Q: The target is a DUF5615 domain-containing protein from Synergistales, possibly just one domain of it.

Its sequence is: MKDITDEFEVIALGKEIFTDLWRLFGFRSVICENPNDVYLIWKELMSENVAVIVVEEDWFARMPLRLRILAERSVAPAWVKFPTLLREGESLVAGQ

The starting binder is an antibody Fv: VH: EVQLVQSGAEVKKPGESLKISCKGSGYTFTKYILGWVRQMPGKGLEWMGMIEPDNSNTYYSEKFKVQVTISADKSISTAYLQWSSLKASDTAMYYCAREGYFGDKYSVYWGQGTLVTVSS VL: DIVMTQTPLSLSVTPGQPASISCRSSQSIDDGNGYKFLHWYLQKPGQSPQLLIYETSNRASGVPDRFSGSGSGTDFTLKISRVEAEDVGVYYCMQQQTFSDTFGQGTKVEIK

This is the structural model for those sequences.
Amino acid sequence: MKDITDEFEVIALGKEIFTDLWRLFGFRSVICENPNDVYLIWKELMSENVAVIVVEEDWFARMPLRLRILAERSVAPAWVKFPTLLREGESLVAGQ
Amino acid sequence: EVQLVQSGAEVKKPGESLKISCKGSGYTFTKYILGWVRQMPGKGLEWMGMIEPDNSNTYYSEKFKVQVTISADKSISTAYLQWSSLKASDTAMYYCAREGYFGDKYSVYWGQGTLVTVSS
Amino acid sequence: DIVMTQTPLSLSVTPGQPASISCRSSQSIDDGNGYKFLHWYLQKPGQSPQLLIYETSNRASGVPDRFSGSGSGTDFTLKISRVEAEDVGVYYCMQQQTFSDTFGQGTKVEIK
């Protein structure tokens, strides 16, 4: 079992609305509005000191396929996908 | 069975435009990345770029980024590579390749290649 | 872009003998996160390329067990335990750790 330091990070990644919700739980916000731009910050996200990355499921599905594969196979950091809450609200408002 | 069938050989003059195609069958076209690879006569393989057909996201090698356009029409399961103005140095064999995972298994299927000859 | 350098560029092998091809990357392929997206392809004369080894050491479907891959960091190796006549062609390593894939220059394998 490896030592855990105070440098251990948990990250919320995605659109600002999503990352703002997770800031309330102590997650560091990393805003990336366009999932295709995630490659620009990939090394930072996949650093040894990052334990967990939380993402919105629909946003994650739009990431480049190869990066999605890397994320899903990663143990440290572990990528955790959460349901898209705002999309459900949009559907209900459409009244269809 | 997975198949990638490319359009036929092309003989063109410098300055002409060209669009070659790669039609996929035997799989769900939108679930896999389709890439393009150049092989100049007597030379090795060069990755040019790729497309995710479901959302039309494209990624290019820096060498080819401004030289070609990659696109797809998912309604007919076809990807395209196109030039607006060909050069003699574009003479090469061009392959399409479909790559991706099914479960834990990675696979790549290649088209038969399209020979493009550009000469005066 | 990551530069992939293969050695040797040409190899002449007596049938039944082993062969070894090295591939060196200009940057670490597994730079601390443990992902090794390094693949090996064979292009037989007159054919499209075919995948041999994916993720450094996994044989693609239908690839004989005389082919094996290994390596980490910047140094990777493809080994053929006993070269057969059907193994002639050009071998390429390829990296996918970034968005811009890169092939090595190729290693031509011939039977002498």

Where does it sit on the target?

A: Every structure and binding outcome here is computed, and none comes from an assay. The site is mostly helical, taking in the target's N36 and Y39, loop residue P64, and a stretch from L65 to R73 that mixes hydrophobic side chains with arginines. Binder residues carry VH or VL and are numbered sequentially along each chain; all others are the target's.

Q: What happens in the first round, with VL D101Q?

A: VL D101 forms a salt bridge with target R66. Predicted binding is reduced, so the starting design remains the parent sequence. The variant cannot be placed reliably, but a neutral amide is probably a poor substitute for a negative charge beside arginine.

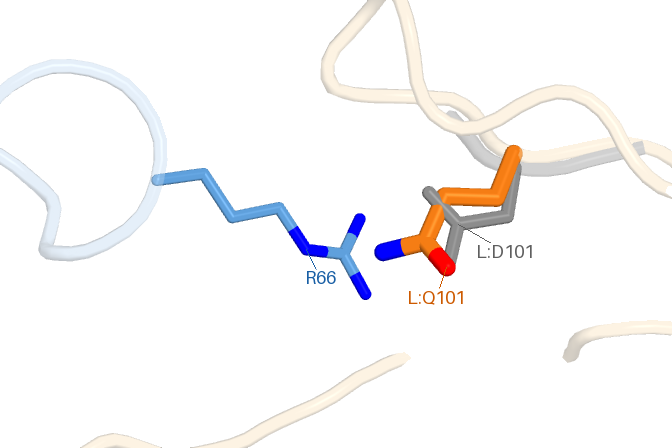
VL D101Q is shown with target R66, with the old side chain gray, the new one orange and the target blue. Here and below, any dashes link polar atoms that lie close in one sampled model; only those that persist from model to model count as bonds in the text.

Q: What about VH I33W + VL Y35D?

A: VH I33 rests against target L65 and R66, while VL Y35 contacts L70, R73 and S74 and hydrogen-bonds to the S74 backbone. The pair ranks worse and is dropped. No dependable pose emerges. Tryptophan may crowd its neighbours, or aspartate may give up useful aromatic packing.

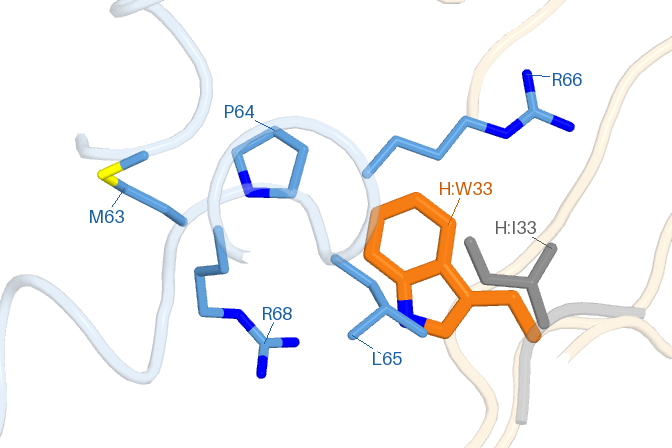
VH I33W is shown with target M63, P64, L65, R66 and R68.

Q: And VH E52R + VL G32I?

A: VH E52 lies against target P64 and L65, hydrogen-bonding to the L65 backbone, and VL G32 grazes E48. Predicted binding is essentially unchanged, and the parent sequence stays. The binder docks differently, however: VH R52 pairs with target E72 and bonds to the W79 backbone, while VL I32 meets R66 and L67. The new contacts may offset those given up.

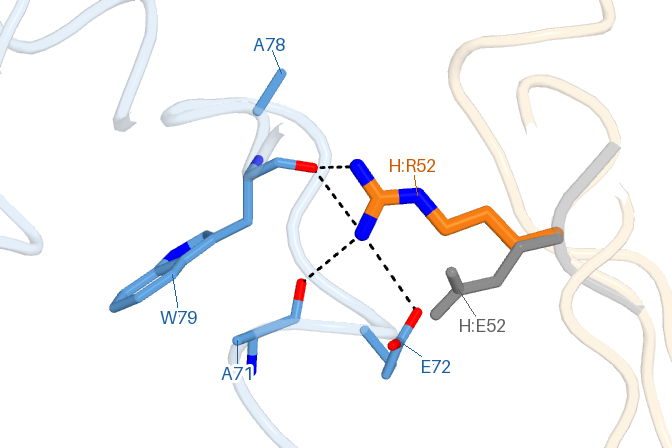
VH E52R is shown with target A71, E72, A78 and W79.

Q: How does VL N33L + VL D101Q fare?

A: VL N33 brushes target M46, and VL D101 pairs with R66. The result is a predicted loss, and neither change is kept. There is no trustworthy pose, but since VL D101Q also loses alone, the missing charge could be explanation enough.

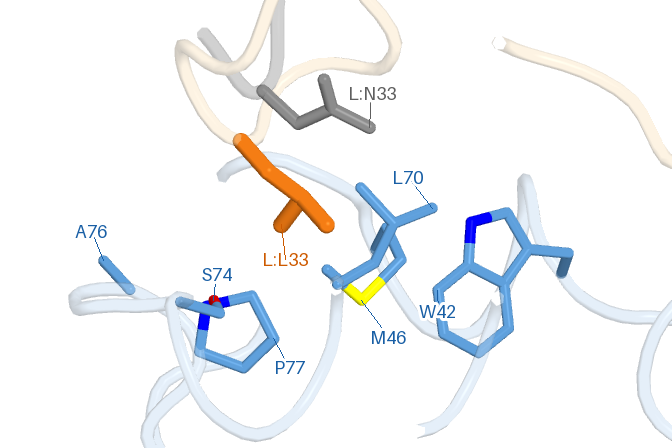
VL N33L is shown with target residues including W42, M46 and L70.

Q: What does VH N55L do?

A: VH N55 has no consistent contact with the target. The change brings a predicted gain and enters the parent sequence. Leucine just reaches target A61 and R62, perhaps adding a little nonpolar contact at the edge of the site.

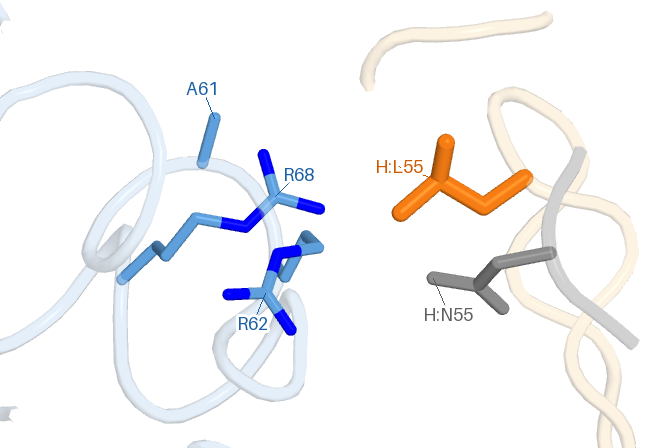
VH N55L is shown with target A61, R62 and R68.

Q: And VH E52W?

A: This is the glutamate that sits against target P64 and L65 and bonds to the L65 backbone. Predicted binding is sharply reduced, and the change is discarded. No pose is reliable, but tryptophan is bulky and cannot accept that hydrogen bond. With the different docking of the earlier arginine variant, this suggests that the original pose relies on glutamate.

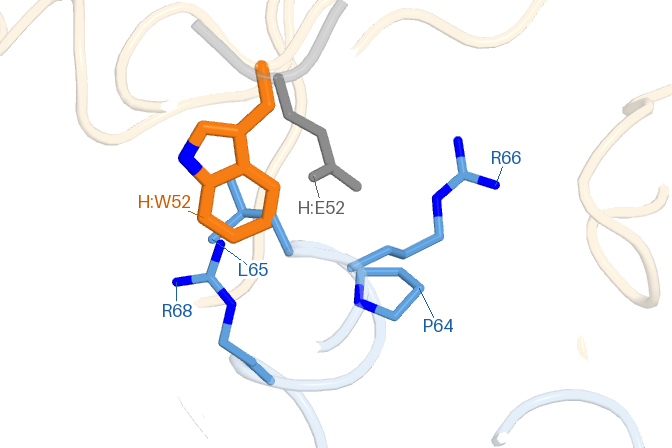
VH E52W is shown with target P64, L65, R66 and R68.

Q: What comes of VH K31R + VH P53I?

A: VH K31 only skims target L65, and VH P53 has no regular partner. The modelled interface improves, and both changes are carried forward. The new residues touch no more than the old ones, although VL N33 now settles against target M46. An indirect effect on loop shape is possible, but the contacts offer no clear explanation, and neither change can be credited alone.

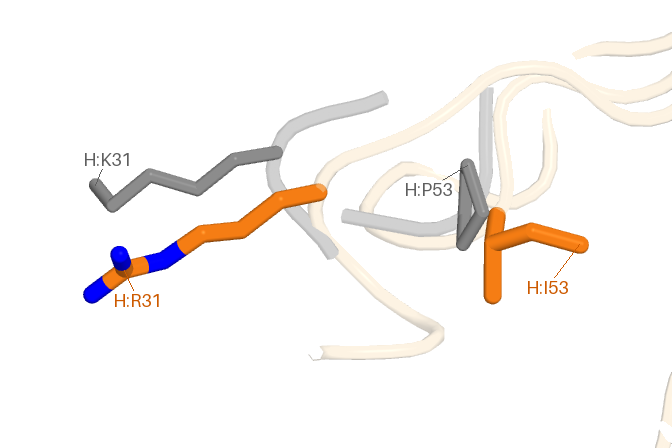
VH K31R + VH P53I is shown, with no target residue near enough to draw.

Q: How about VH I33L + VL Q97S?

A: VH I33 contacts target L65 and R66, whereas VL Q97 makes no lasting contact. This is a large predicted gain, and both join the parent sequence. VH L33 keeps the same partners, while the backbones of VL S97 and VL S100 now hydrogen-bond to R66. VL T98 gains Y39 and L67, as VL F99 releases R66 and L67 and VL N33 leaves M46. Serine may let the third VL loop refit around the arginine, though the two changes are not tested separately.

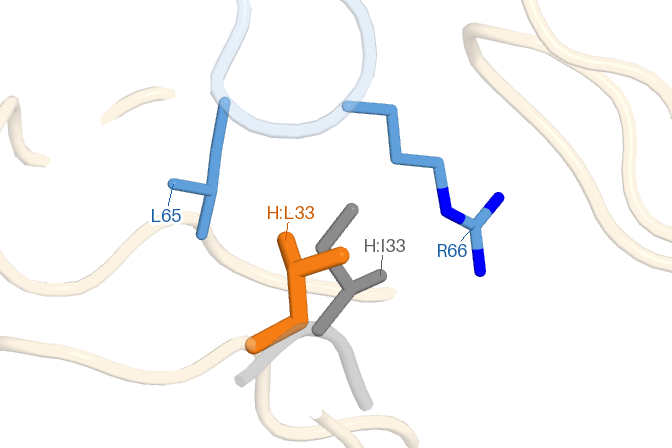
VH I33L is shown with target L65 and R66.

Q: What happens with VL F99I?

A: The ring of VL F99 lies against target Y39 and P64. The variant ranks far worse and is set aside. It has no credible pose; presumably the shorter, branched isoleucine cannot replace a flat aromatic face against tyrosine and proline.

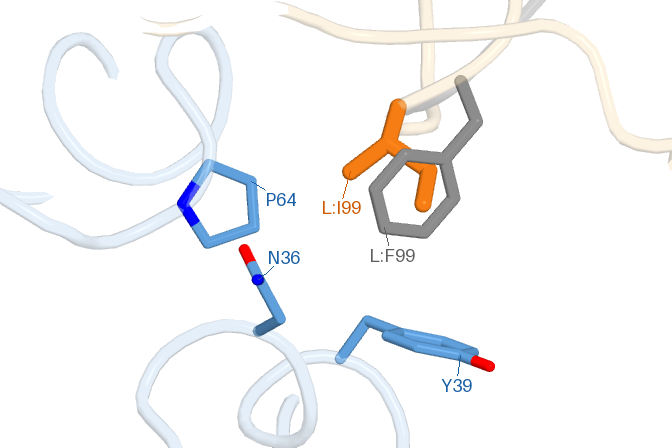
VL F99I is shown with target N36, Y39 and P64.

Q: And VH Y101R + VL S97A?

A: VH Y101 contacts target I69 and R73, hydrogen-bonding to the latter, and the VL S97 backbone bonds to R66. The modelled interface deteriorates greatly, so the parent sequence stands. In a shifted pose, VH R101 still meets I69 but puts positive charge near R73, and VL A97 merely brushes Y39. A salt bridge from VH D54 to R68 and the VL T98 packing disappear, despite new contacts elsewhere. Repulsion and lost hydrogen bonds may both contribute.

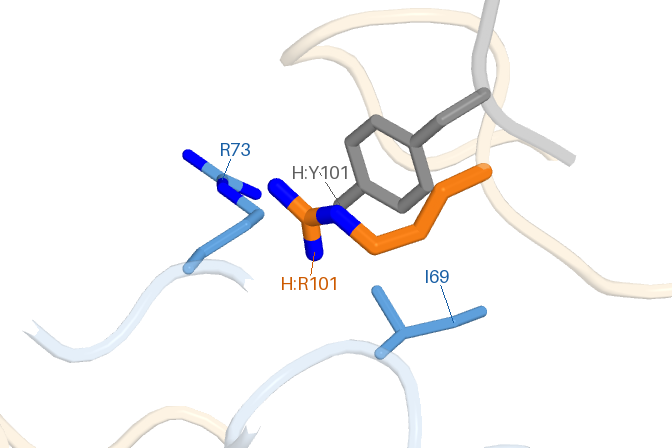
VH Y101R is shown with target I69 and R73.

Q: What about VL E55I + VL S97T?

A: VL E55 makes a salt bridge with target R73, and VL S97 has its backbone bond to R66. The pair is expected to reduce affinity greatly and is not kept. The binder sits differently, with VL I55 lacking a stable partner and VL T97 grazing L65 and I69. The missing charge, the added branch in the loop, or both could be responsible.

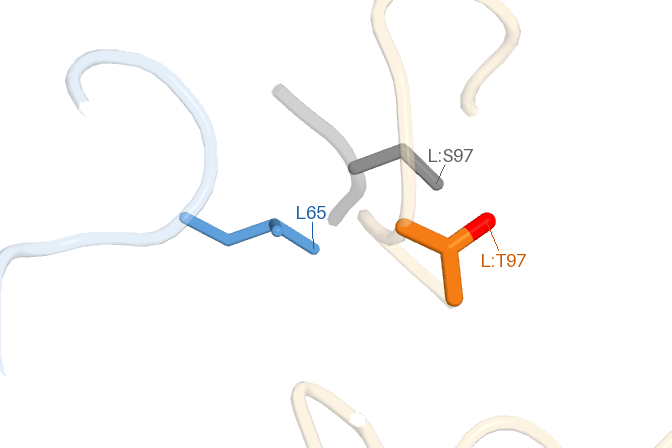
VL S97T is shown with target L65.

Q: How does VL G32N fare?

A: In the parent sequence, VL G32 lightly touches target W42 and K43. The variant ranks about the same and is not adopted. Asparagine makes the same faint contacts, suggesting a peripheral position. VL T98 loses Y39 at no evident cost.

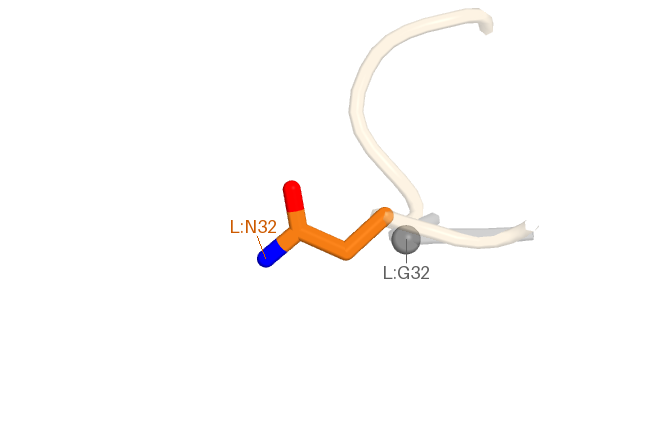
VL G32N is shown, with no target residue near enough to draw.

Q: What does VL Q96I do?

A: VL Q96 lies against target R66. A large predicted loss follows, so glutamine stays. Isoleucine still contacts R66 and even adds a backbone hydrogen bond, while gains elsewhere include a salt bridge from VL D30 to K43. But VL S97 loses its bond to R66, VH L33 loses L65, and VL T98 loses Y39. The branched side chain may disturb the fit around the arginine, though these exchanges do not readily explain so large a loss.

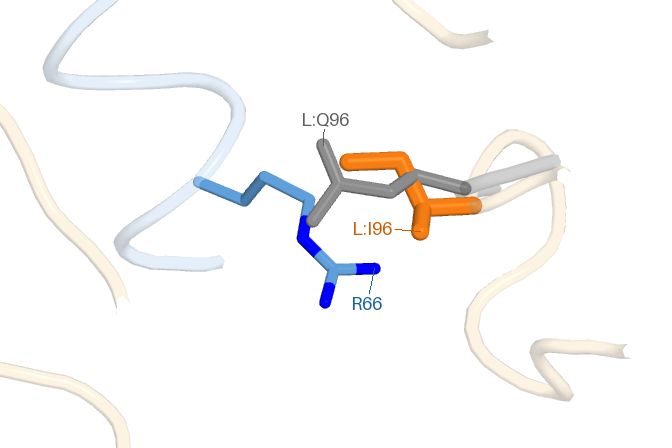
VL Q96I is shown with target R66.

Q: And VL S100V?

A: VL S100 hydrogen-bonds to target R66 through its backbone. Predicted binding is much reduced, and the parent sequence is retained. Valine holds no contact, and the pose shifts, separating VH D54 from R68 and VH L55 from R62 and breaking the bond from VH Y101 to R73. Even a backbone contact can depend on the side chain, probably through loop shape.

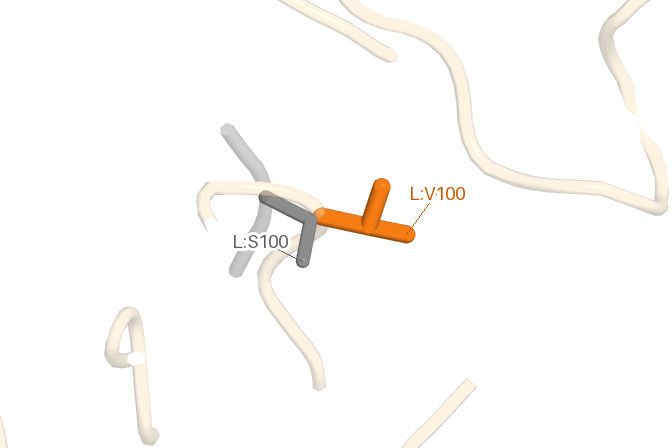
VL S100V is shown, with no target residue near enough to draw.

Q: What comes of VH D54E + VL S100A?

A: VH D54 forms a salt bridge with target R68, and the VL S100 backbone bonds to R66. This pair ranks far worse and is dropped. The pose moves, neither new residue keeps a partner, and the hydrogen bonds from VH Y101 and VL S97 go too. Glutamate preserves charge and alanine is small, so the acid's length or serine's hydroxyl may matter, but this round cannot say which.

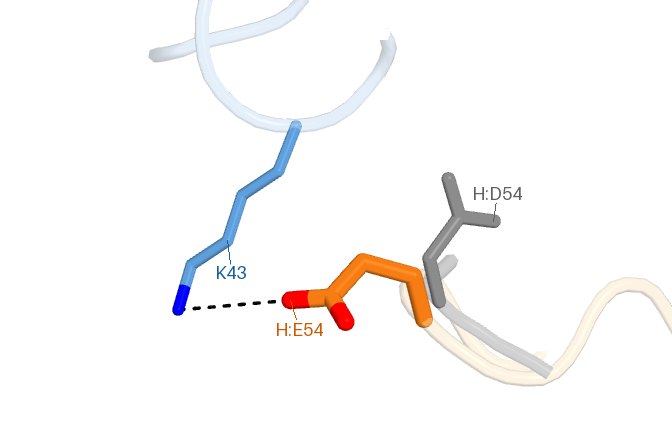
VH D54E is shown with target K43.

Q: How about VL F99L + VL S100I?

A: VL F99 rests on target Y39 and P64, beside the backbone bond from VL S100 to R66. The predicted loss is large, and neither change is kept. No pose can be trusted, but the result fits the earlier losses from removing the ring and from replacing this serine with a branched residue.

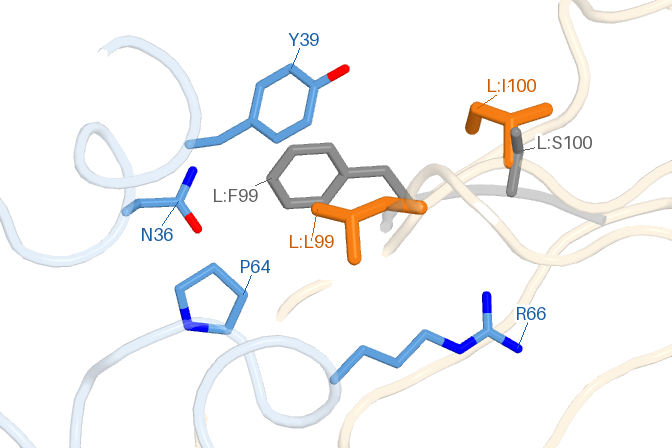
VL F99L + VL S100I is shown with target N36, Y39, P64 and R66.

Q: Which design is best overall?

A: The one carrying VH K31R + VH I33L + VH P53I + VH N55L + VL Q97S. It ranks far better than the start, and its interface is predicted with confidence.

Its sequence is: VH: EVQLVQSGAEVKKPGESLKISCKGSGYTFTRYLLGWVRQMPGKGLEWMGMIEIDLSNTYYSEKFKVQVTISADKSISTAYLQWSSLKASDTAMYYCAREGYFGDKYSVYWGQGTLVTVSS VL: DIVMTQTPLSLSVTPGQPASISCRSSQSIDDGNGYKFLHWYLQKPGQSPQLLIYETSNRASGVPDRFSGSGSGTDFTLKISRVEAEDVGVYYCMQQSTFSDTFGQGTKVEIK

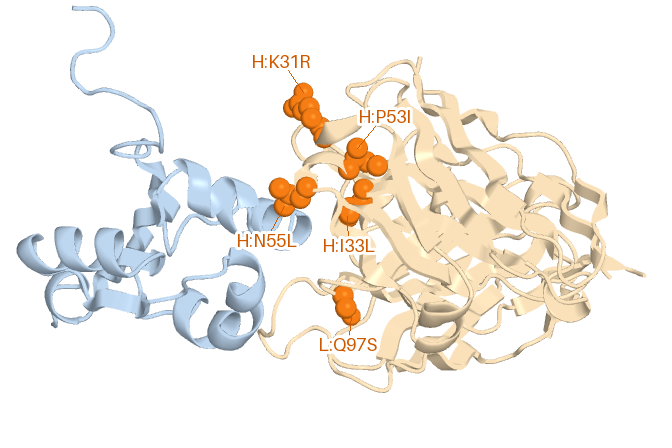
The whole final complex is shown, with the target pale blue, the binder pale orange and side chains that differ from the start as orange spheres.

Q: What does this target want from a binder?

A: The predictions favor surrounding target R66 with acids at VH E99 and VL D101, packing from VH L33, VH M50 and VL Q96, and backbone hydrogen bonds from serines at VL 97 and VL 100. They also favor acids facing the other arginines, VH D54 for R68 and VL E55 for R73, though that evidence comes from paired changes.

The nonpolar surface appears to suit aromatic rings: VL F99 on Y39 and P64, VH Y101 on I69, and VL Y35 and VL F37 on L70. Glutamate is preferred at VH 52, beside the L65 backbone, and leucine over asparagine at VH 55.

The predictions argue against removing those acids, placing positive charge near R73, putting tryptophan at VH 52, or introducing branched aliphatic residues at VL 96, VL 99 or VL 100.